Student: The target is a STAS/SEC14 domain-containing protein from Nisaea.

Target sequence: MTLSKVSATPSNEVEPLSWRVDTDRQLLFIDLASGFTDYDLTKHIPTIWKENPDIIWFNVVVDQHRNDETNNWSWNGLLTIAQEWQAYAQGRNSGKHVAIVTENYWITQLVNKALGPIFPGSTFKCFKDHAEATAWALTGPRPEMQ

Starting binder: SFYEFLQEFLREQLPDFQEQMKNAKSKKERRKIKREFLAFLVMIMKGQEDELDELLKDNDLEED

This is the structural model for those sequences.
Amino acid sequence: MTLSKVSATPSNEVEPLSWRVDTDRQLLFIDLASGFTDYDLTKHIPTIWKENPDIIWFNVVVDQHRNDETNNWSWNGLLTIAQEWQAYAQGRNSGKHVAIVTENYWITQLVNKALGPIFPGSTFKCFKDHAEATAWALTGPRPEMQ
Amino acid sequence: SFYEFLQEFLREQLPDFQEQMKNAKSKKERRKIKREFLAFLVMIMKGQEDELDELLKDNDLEED
């Protein structure tokens, strides 16, 4: 049997989930765009932790600015990833800051009032501006000098 | 519990939704507010069928 099909066409589609690590500032940046789903939430985000163990100690900026479709992911997806995080983190990095960049009023209300209870040990705050979010995330816990 | 959290959260959000609708300056803006709120409700309620049934029974959503 001979394989005759080769995909050579580069994709120009916007990625629903992308991420980068800034080791010098101990920050994880996550970017969520339209098309982001429960599959991305429950399968791809935990892979970031597992492939990059050091980021458990990092503060986080989650940019949802381009994600204007909230019906492709769900509260159950958030509960699932919260449970996976709890099992993975086991109380490490308590008090870390997770900044959420969004202009969606209802997501802001959800973050401000609901995410803390399902992600114990993390502090969440919403911002409309990515730079403000980053500045606040940097105020999270850091190794102490003794 | 999730039921108690959801009941209180929605009770707080309905007045905000009503105020946004009241203050909207155009039909286009009202449509956007409705669409965003309904999409948010779908996101919250997806997979929560038992909790949704309990919420609808206790809150008499016909009063909105």

All structures and binding outcomes here are computed, not measured.

The first mutant puts F40N and M43Q into helix 2 of the starting binder, our template. F40 packs against the target's W106, I107 and L110, while M43 touches T70, W73 and S74 and forms a backbone hydrogen bond with W75. Do these edits weaken the interaction?

Tutor: Yes, the predicted interaction weakens, and no reliable bound arrangement emerges. Losing a large ring from a hydrophobic patch is a plausible cause, but this mutant cannot separate the edits.

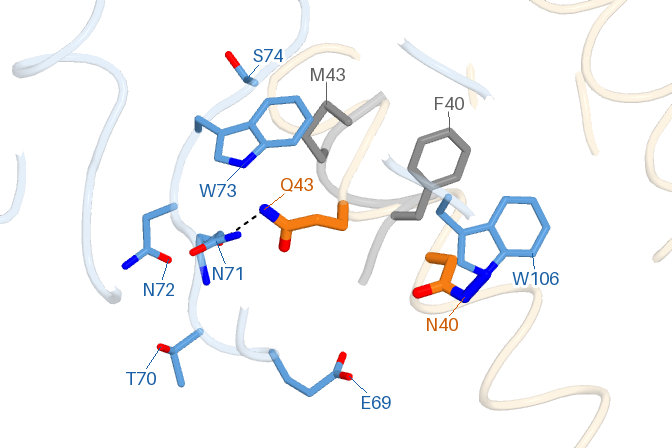
F40N and M43Q near target residues E69 to S74 and W106, with old side chains gray, new ones orange and target residues blue. Dashes in these pictures mark polar contacts in a single prediction; the description keeps to bonds found in a majority of the models.

Student: D16, in binder helix 1, hydrogen-bonds to the target's Y105 and rests against Y105 and W106. Is the D16L mutant a stronger binder than the template?

Tutor: No, it is predicted to be weaker, with an uncertain placement on the target. Leucine has neither charge nor a polar tip, which this spot may need.

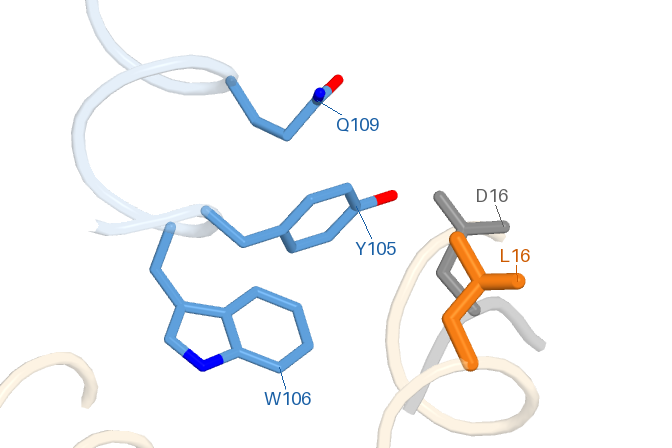
D16L beside the target's Y105, W106 and Q109.

Student: Tighter or looser binding after D16E, at that same aspartate?

Tutor: Neither, really, in the prediction, so the template stays. E16 touches Y105 without the hydrogen bond, and binder F5 and M43 lose contact with target W75 and T70, respectively. Keeping an acid may matter more than keeping that particular bond.

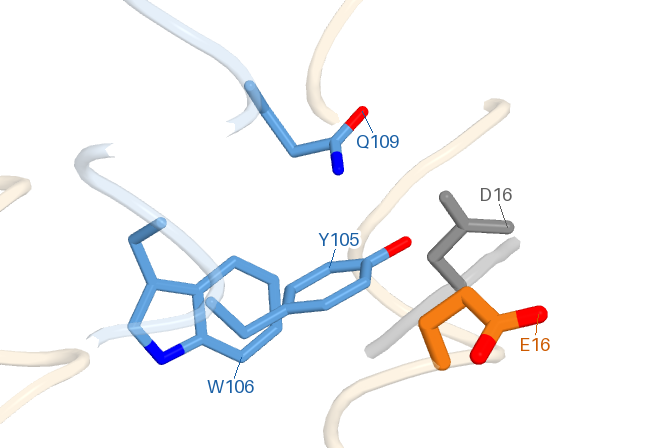
D16E with target residues Y105, W106 and Q109.

Student: V42, in binder helix 2, only grazes the target's N71. Quick question: does V42I make it bind better?

Tutor: No, predicted binding stays about the same, and we keep valine. I42 finds no lasting contact, so its extra carbon probably has little to act on.

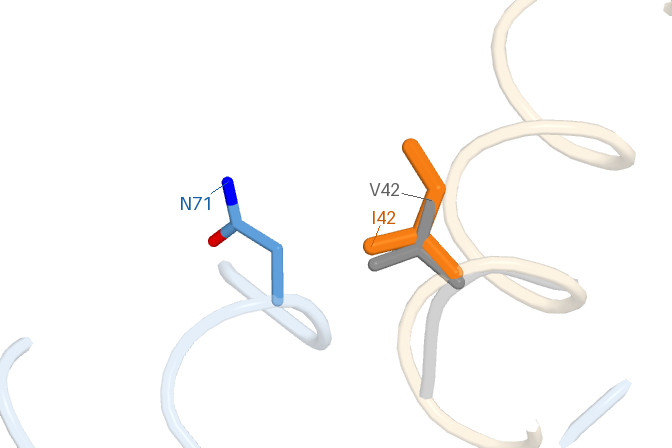
V42I and the target's N71.

Student: Next come F2Y in helix 1 and I44L in helix 2. F2 lies against the target's W75, and I44 against L110. Is this mutant a poorer binder than the template?

Tutor: No, it is predicted to be a far better binder, and it becomes the template. Y2 keeps W75, adds L79 and N76, and hydrogen-bonds to N76. L44 now packs against W75, and binder V42 settles on N71. Tyrosine's hydroxyl and leucine's different branching may both suit the W75 region, though their shares are unknown.

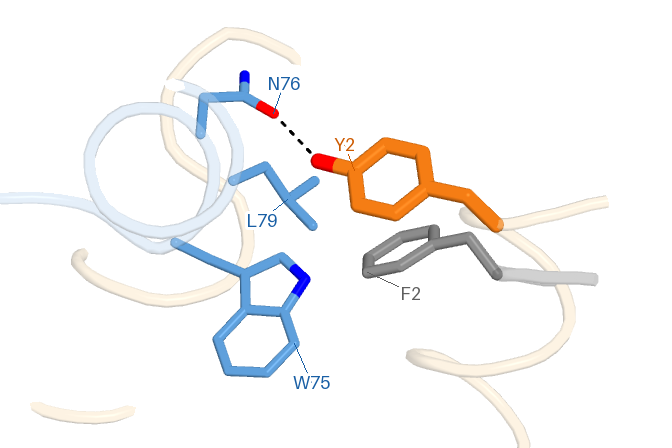
F2Y with the target's W75, N76 and L79.

Student: Now D16M with A39N. D16 still bonds to the target's Y105 and touches W106, while A39, in helix 2, just brushes T70 and N71. Do these weaken the interaction?

Tutor: Yes, the modelled interaction weakens. N39 rests on target N71, and M16 keeps W106 but loses Y105. That fits a preference for an acid at 16, although A39N could contribute.

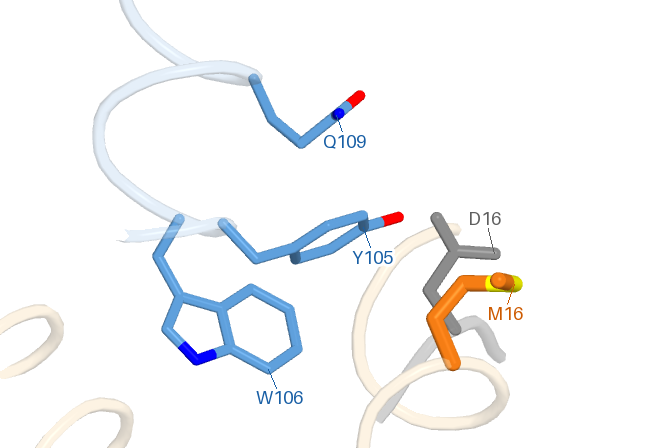
D16M near the target's Y105, W106 and Q109.

Student: What about M43Q alone? M43 touches the target's T70, W73, S74 and W75, with a backbone bond to W75. Is this mutant a stronger binder than the template?

Tutor: Yes, stronger by prediction, and it is our new template. Q43 lies against N71 and W73 and hydrogen-bonds to the W73 backbone. An amide probably suits this loop because it can pair with exposed backbone groups. The binder also resettles: L44 takes over the backbone bond to W75, Y2 trades packing on W75 for I118, and F5 reaches P117. In hindsight, F40N looks the likelier problem in the first mutant, though that template differed.

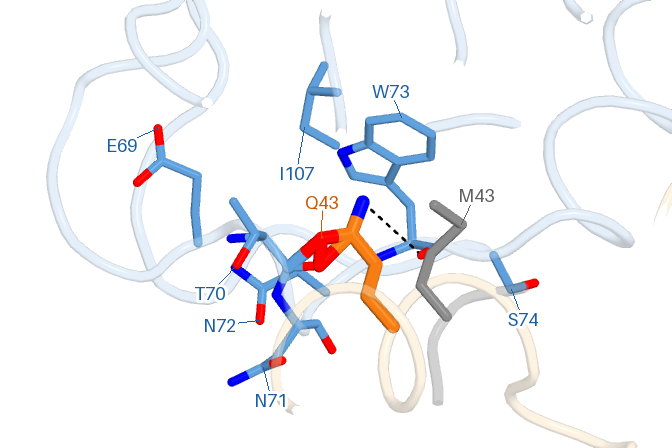
M43Q with target residues E69 to S74 and I107.

Student: In helix 1, Y2 now has a backbone hydrogen bond to the target's W75 and touches L79 and I118. F9 lies against Q109, L110 and K113. Tighter or looser after Y2V and F9M?

Tutor: Much looser, the prediction says, with no dependable pose. Both edits remove a broad aromatic face, so lost packing is a reasonable guess, but either could be responsible.

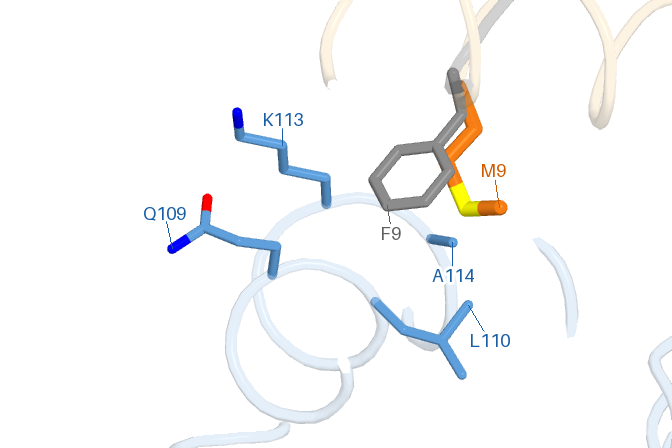
F9M beside the target's Q109, L110, K113 and A114.

Student: D16I replaces the aspartate bonded to the target's Y105, and D60G changes a binder loop residue with no persistent target contact. Does the pair improve binding?

Tutor: No, it is expected to bind far worse, and the complex is too uncertain to read contacts from. Another nonpolar residue at 16 is the natural suspect, though an effect of glycine on the binder itself is possible.

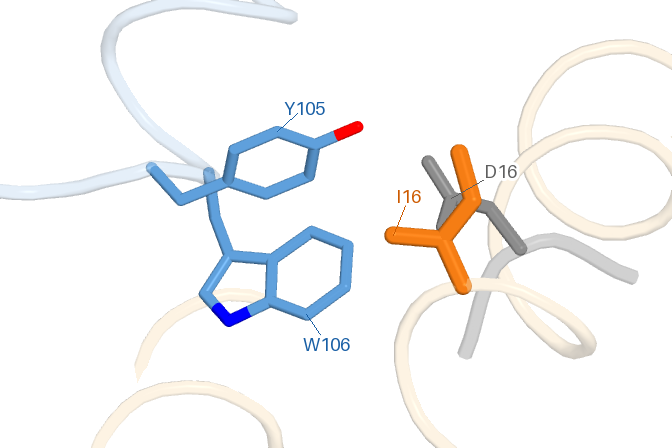
D16I with the target's Y105 and W106.

Student: Take Q43L with L44I. Q43 touches the target's N71 and bonds to the W73 backbone. L44 packs against W75 and L110 and has the backbone bond to W75. Is this a poorer binder than the template?

Tutor: Yes, a far poorer one in the model. L43 keeps only N71, I44 merely skims W73, S74, W75 and L110, and both hydrogen bonds vanish. Leucine cannot replace an amide's bonding, and isoleucine, which branches close to the backbone, may fit badly here.

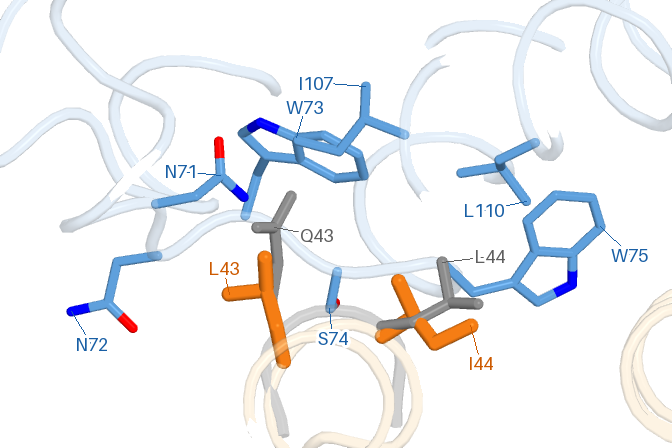
Q43L and L44I with target residues N71 to W75, I107 and L110.

Student: Y3F and Q18R both fall in helix 1. Y3 touches and hydrogen-bonds to the target's N76, whereas Q18 has no regular partner. Do they weaken the interaction?

Tutor: No, the predicted interaction is essentially unaffected, and the template stands. Neither new residue holds a target contact, while binder D16 gains a hydrogen bond to Q109. The Y3 bond seems dispensable, unless that gain offsets its loss.

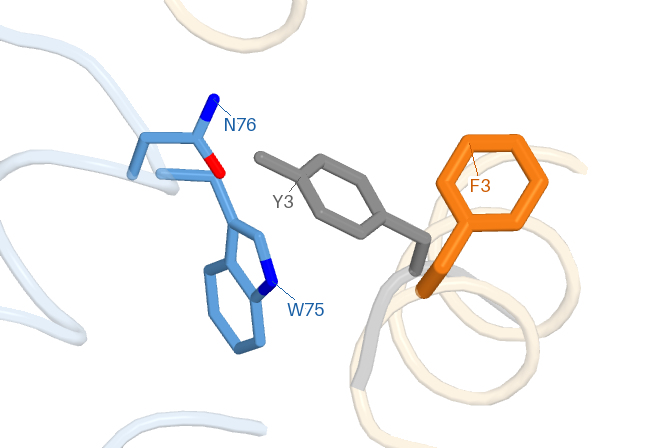
Y3F near the target's W75 and N76.

Student: Q13, also in helix 1, leans on the target's W106. Is the Q13N mutant a stronger binder than the template?

Tutor: No, it is predicted to be much weaker. N13 keeps W106 and even gains packing and a hydrogen bond with Q109, so its own contacts do not explain this. Farther along the helix, binder Y2 shifts from I118 to W75 and N76, F5 loses P117, and L6 loses W75. Perhaps the shorter side chain reseats the whole helix.

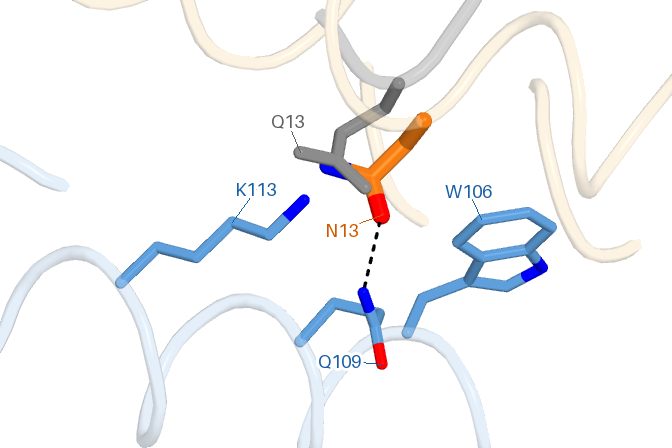
Q13N with the target's W106, Q109 and K113.

Student: Q20, in helix 1, hardly reaches the target's Y105 and W106, and Q43 has its contacts with N71 and W73. Tighter or looser after Q20M and Q43N?

Tutor: Neither, really, as computed, so neither edit is kept. M20 packs against both rings, and N43 preserves the bond to the W73 backbone. Binder F40 and K46 also engage W73, but contacts with I118 and P117 go, as does L44's backbone bond. A shorter amide seems tolerable at 43, at least alongside M20.

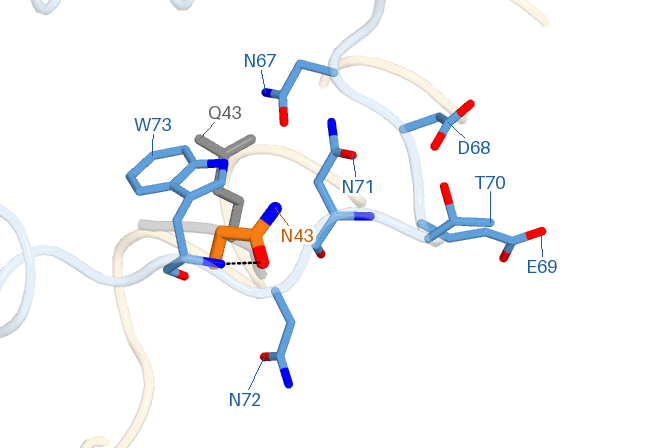
Q43N with target residues N67 to W73.

Student: L6, in helix 1, rests on the target's W75, and Q43 bonds to the W73 backbone. Do L6M and Q43M make the binder bind better?

Tutor: No, predicted binding is far worse. M6 still touches W75. M43 lies against W73 and S74 and reclaims the W75 backbone bond from L44, while binder Y2 and F5 lose I118 and P117. This largely undoes the rearrangement seen with M43Q, which probably explains part of the drop. L6M may add to it.

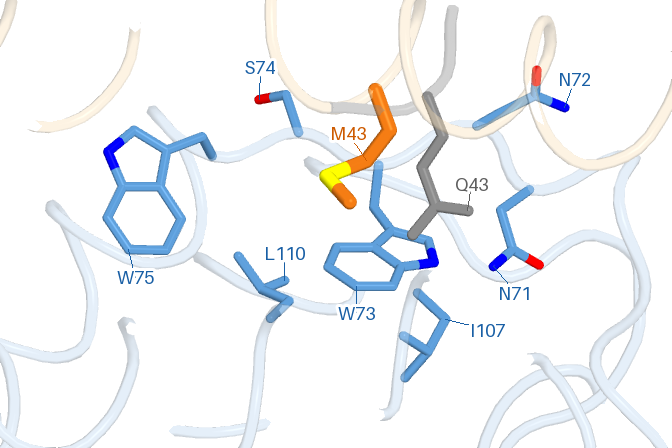
Q43M with target residues N71 to W75, I107 and L110.

Student: Then Y2L with D16N. Y2 contacts the target's W75, L79 and I118, and D16 contacts Y105 and W106. Is this mutant a poorer binder than the template?

Tutor: Yes, poorer in the prediction. L2 retains only L79, and N16 only W106. Asparagine has aspartate's shape without its charge, so this again fits a preference for an acid, but the missing ring at 2 could equally be the cause.

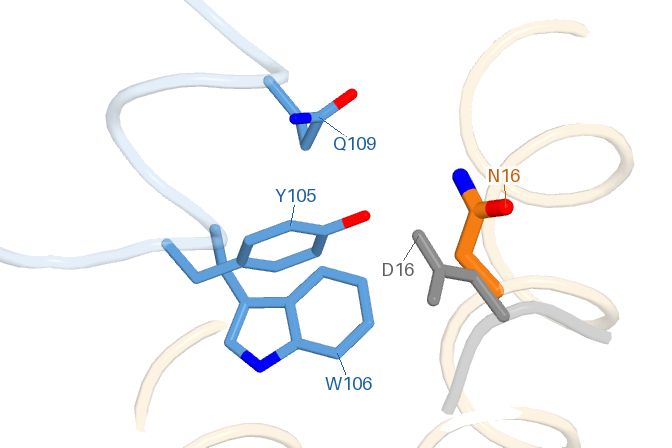
D16N beside the target's Y105, W106 and Q109.

Student: L44 sits against the target's W75 and L110. K46, in the binder loop after helix 2, forms a salt bridge with D38 and touches S74. Do L44W and K46N weaken the interaction?

Tutor: Yes, the computed interaction weakens greatly, and no convincing pose remains. Tryptophan may be too bulky for leucine's space, and asparagine cannot form the salt bridge. Either might be enough.

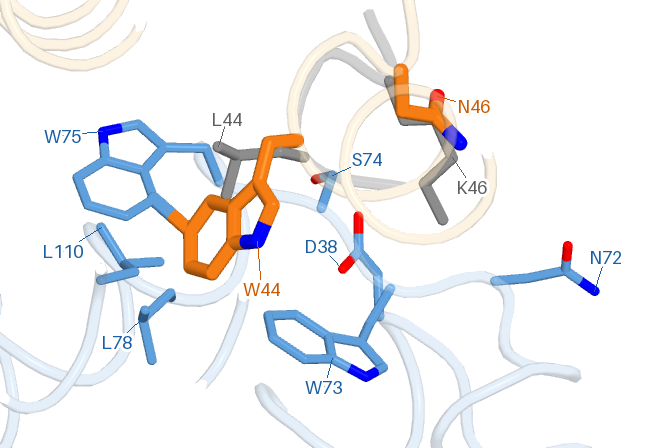
L44W and K46N with target residues including D38, S74, W75 and L110.

Student: A39 in helix 2 and Q48 in the following loop have no steady hold on the target. Is the mutant with A39K and Q48Y a stronger binder than the template?

Tutor: Yes, it is predicted to be stronger, and it takes over as the template. K39 reaches the target's E69, Y48 packs against W75 and N76 and hydrogen-bonds to N76, and binder F40 adds W73. Lysine may benefit from the nearby acid, although no salt bridge appears, while tyrosine offers both a ring and a polar group. The credit cannot be divided.

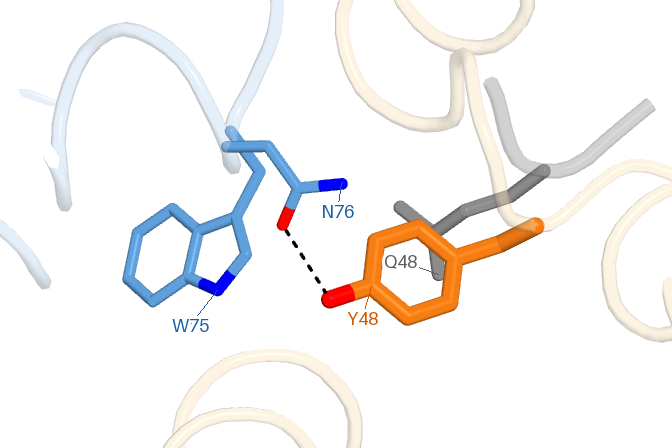
Q48Y with the target's W75 and N76.

Student: Y2 still has its backbone bond to the target's W75 and lies against L79 and I118. Tighter or looser after Y2I?

Tutor: Looser, by prediction. I2 holds only L79, and across the interface binder F40 loses W73 and Q43 loses a hydrogen bond to it. This single edit suggests that smaller aliphatic residues cannot span tyrosine's site, consistent with the valine and leucine mutants.

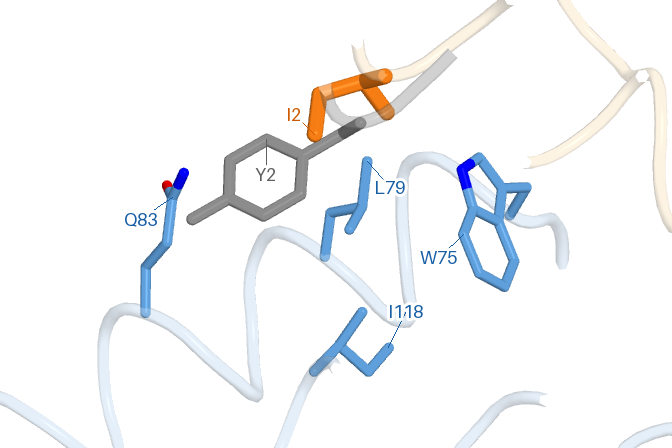
Y2I near the target's W75, L79, Q83 and I118.

Student: L6 packs against the target's W75, and Q43 now hydrogen-bonds to W73 and the N71 backbone. Do L6Y and Q43S improve binding?

Tutor: No, the mutant is expected to bind worse. Y6 stays on W75, and S43 keeps those bonds and adds another to the W73 backbone, so the contacts offer no clear explanation. Tyrosine might crowd its site, or serine might fill too little space.

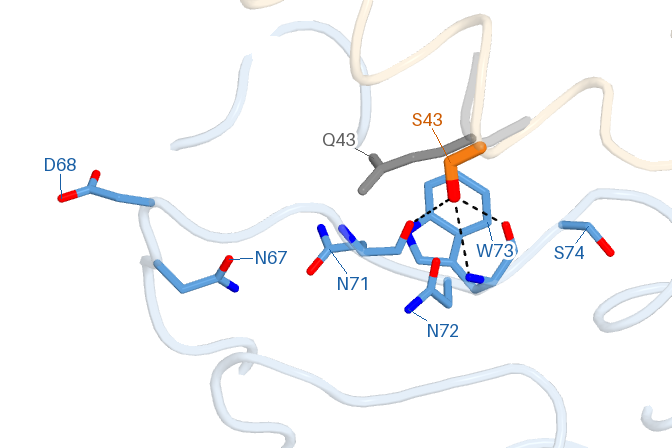
Q43S with the target's N67, D68 and N71 to S74.

Student: Which design comes out best overall?

Tutor: The template carrying F2Y, A39K, M43Q, I44L and Q48Y. It is predicted to bind far better than the starting binder, with a confidently modelled interface.

Final binder: SYYEFLQEFLREQLPDFQEQMKNAKSKKERRKIKREFLKFLVQLMKGYEDELDELLKDNDLEED

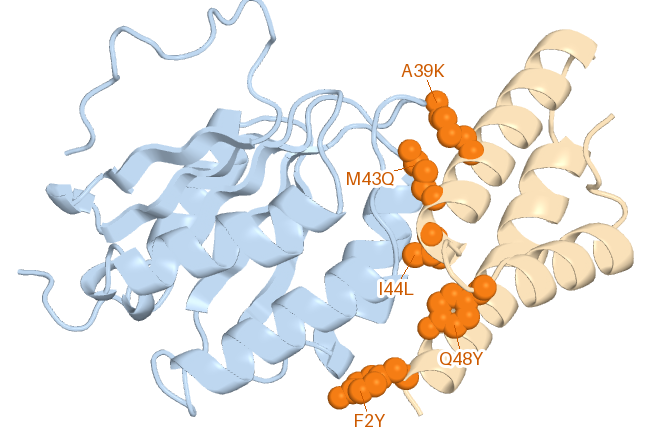
The whole final complex, with the target pale blue, the binder pale orange and side chains that differ from the start as orange spheres.

Student: So what does this target want from a binder?

Tutor: The predictions favor hydrophobic cover around the target's W75, W106 and L110. Binder Y2, F5, L6, L44 and Y48 surround the W75 region, while F9, F17, F37 and F40 cover the helix bearing W106 and L110. F5, F17 and F37 are never varied, so their case rests on contacts alone.

Around that core, the models favor polar partners: an amide at binder position 43 for the target's N71 to W73 loop, an acid at 16 beside Y105, and glutamine at 13. Lysines at 39 and 46 meet the target's E69 and D38, though neither is tested alone.

The predictions argue against aliphatic residues at 2, uncharged ones at 16, nonpolar ones at 43 and shortening Q13. From paired edits, they also caution against removing the rings at 9 and 40 or replacing L6 or L44. An added hydrogen bond does not guarantee better predicted binding, so judge each edit by how the whole interface settles.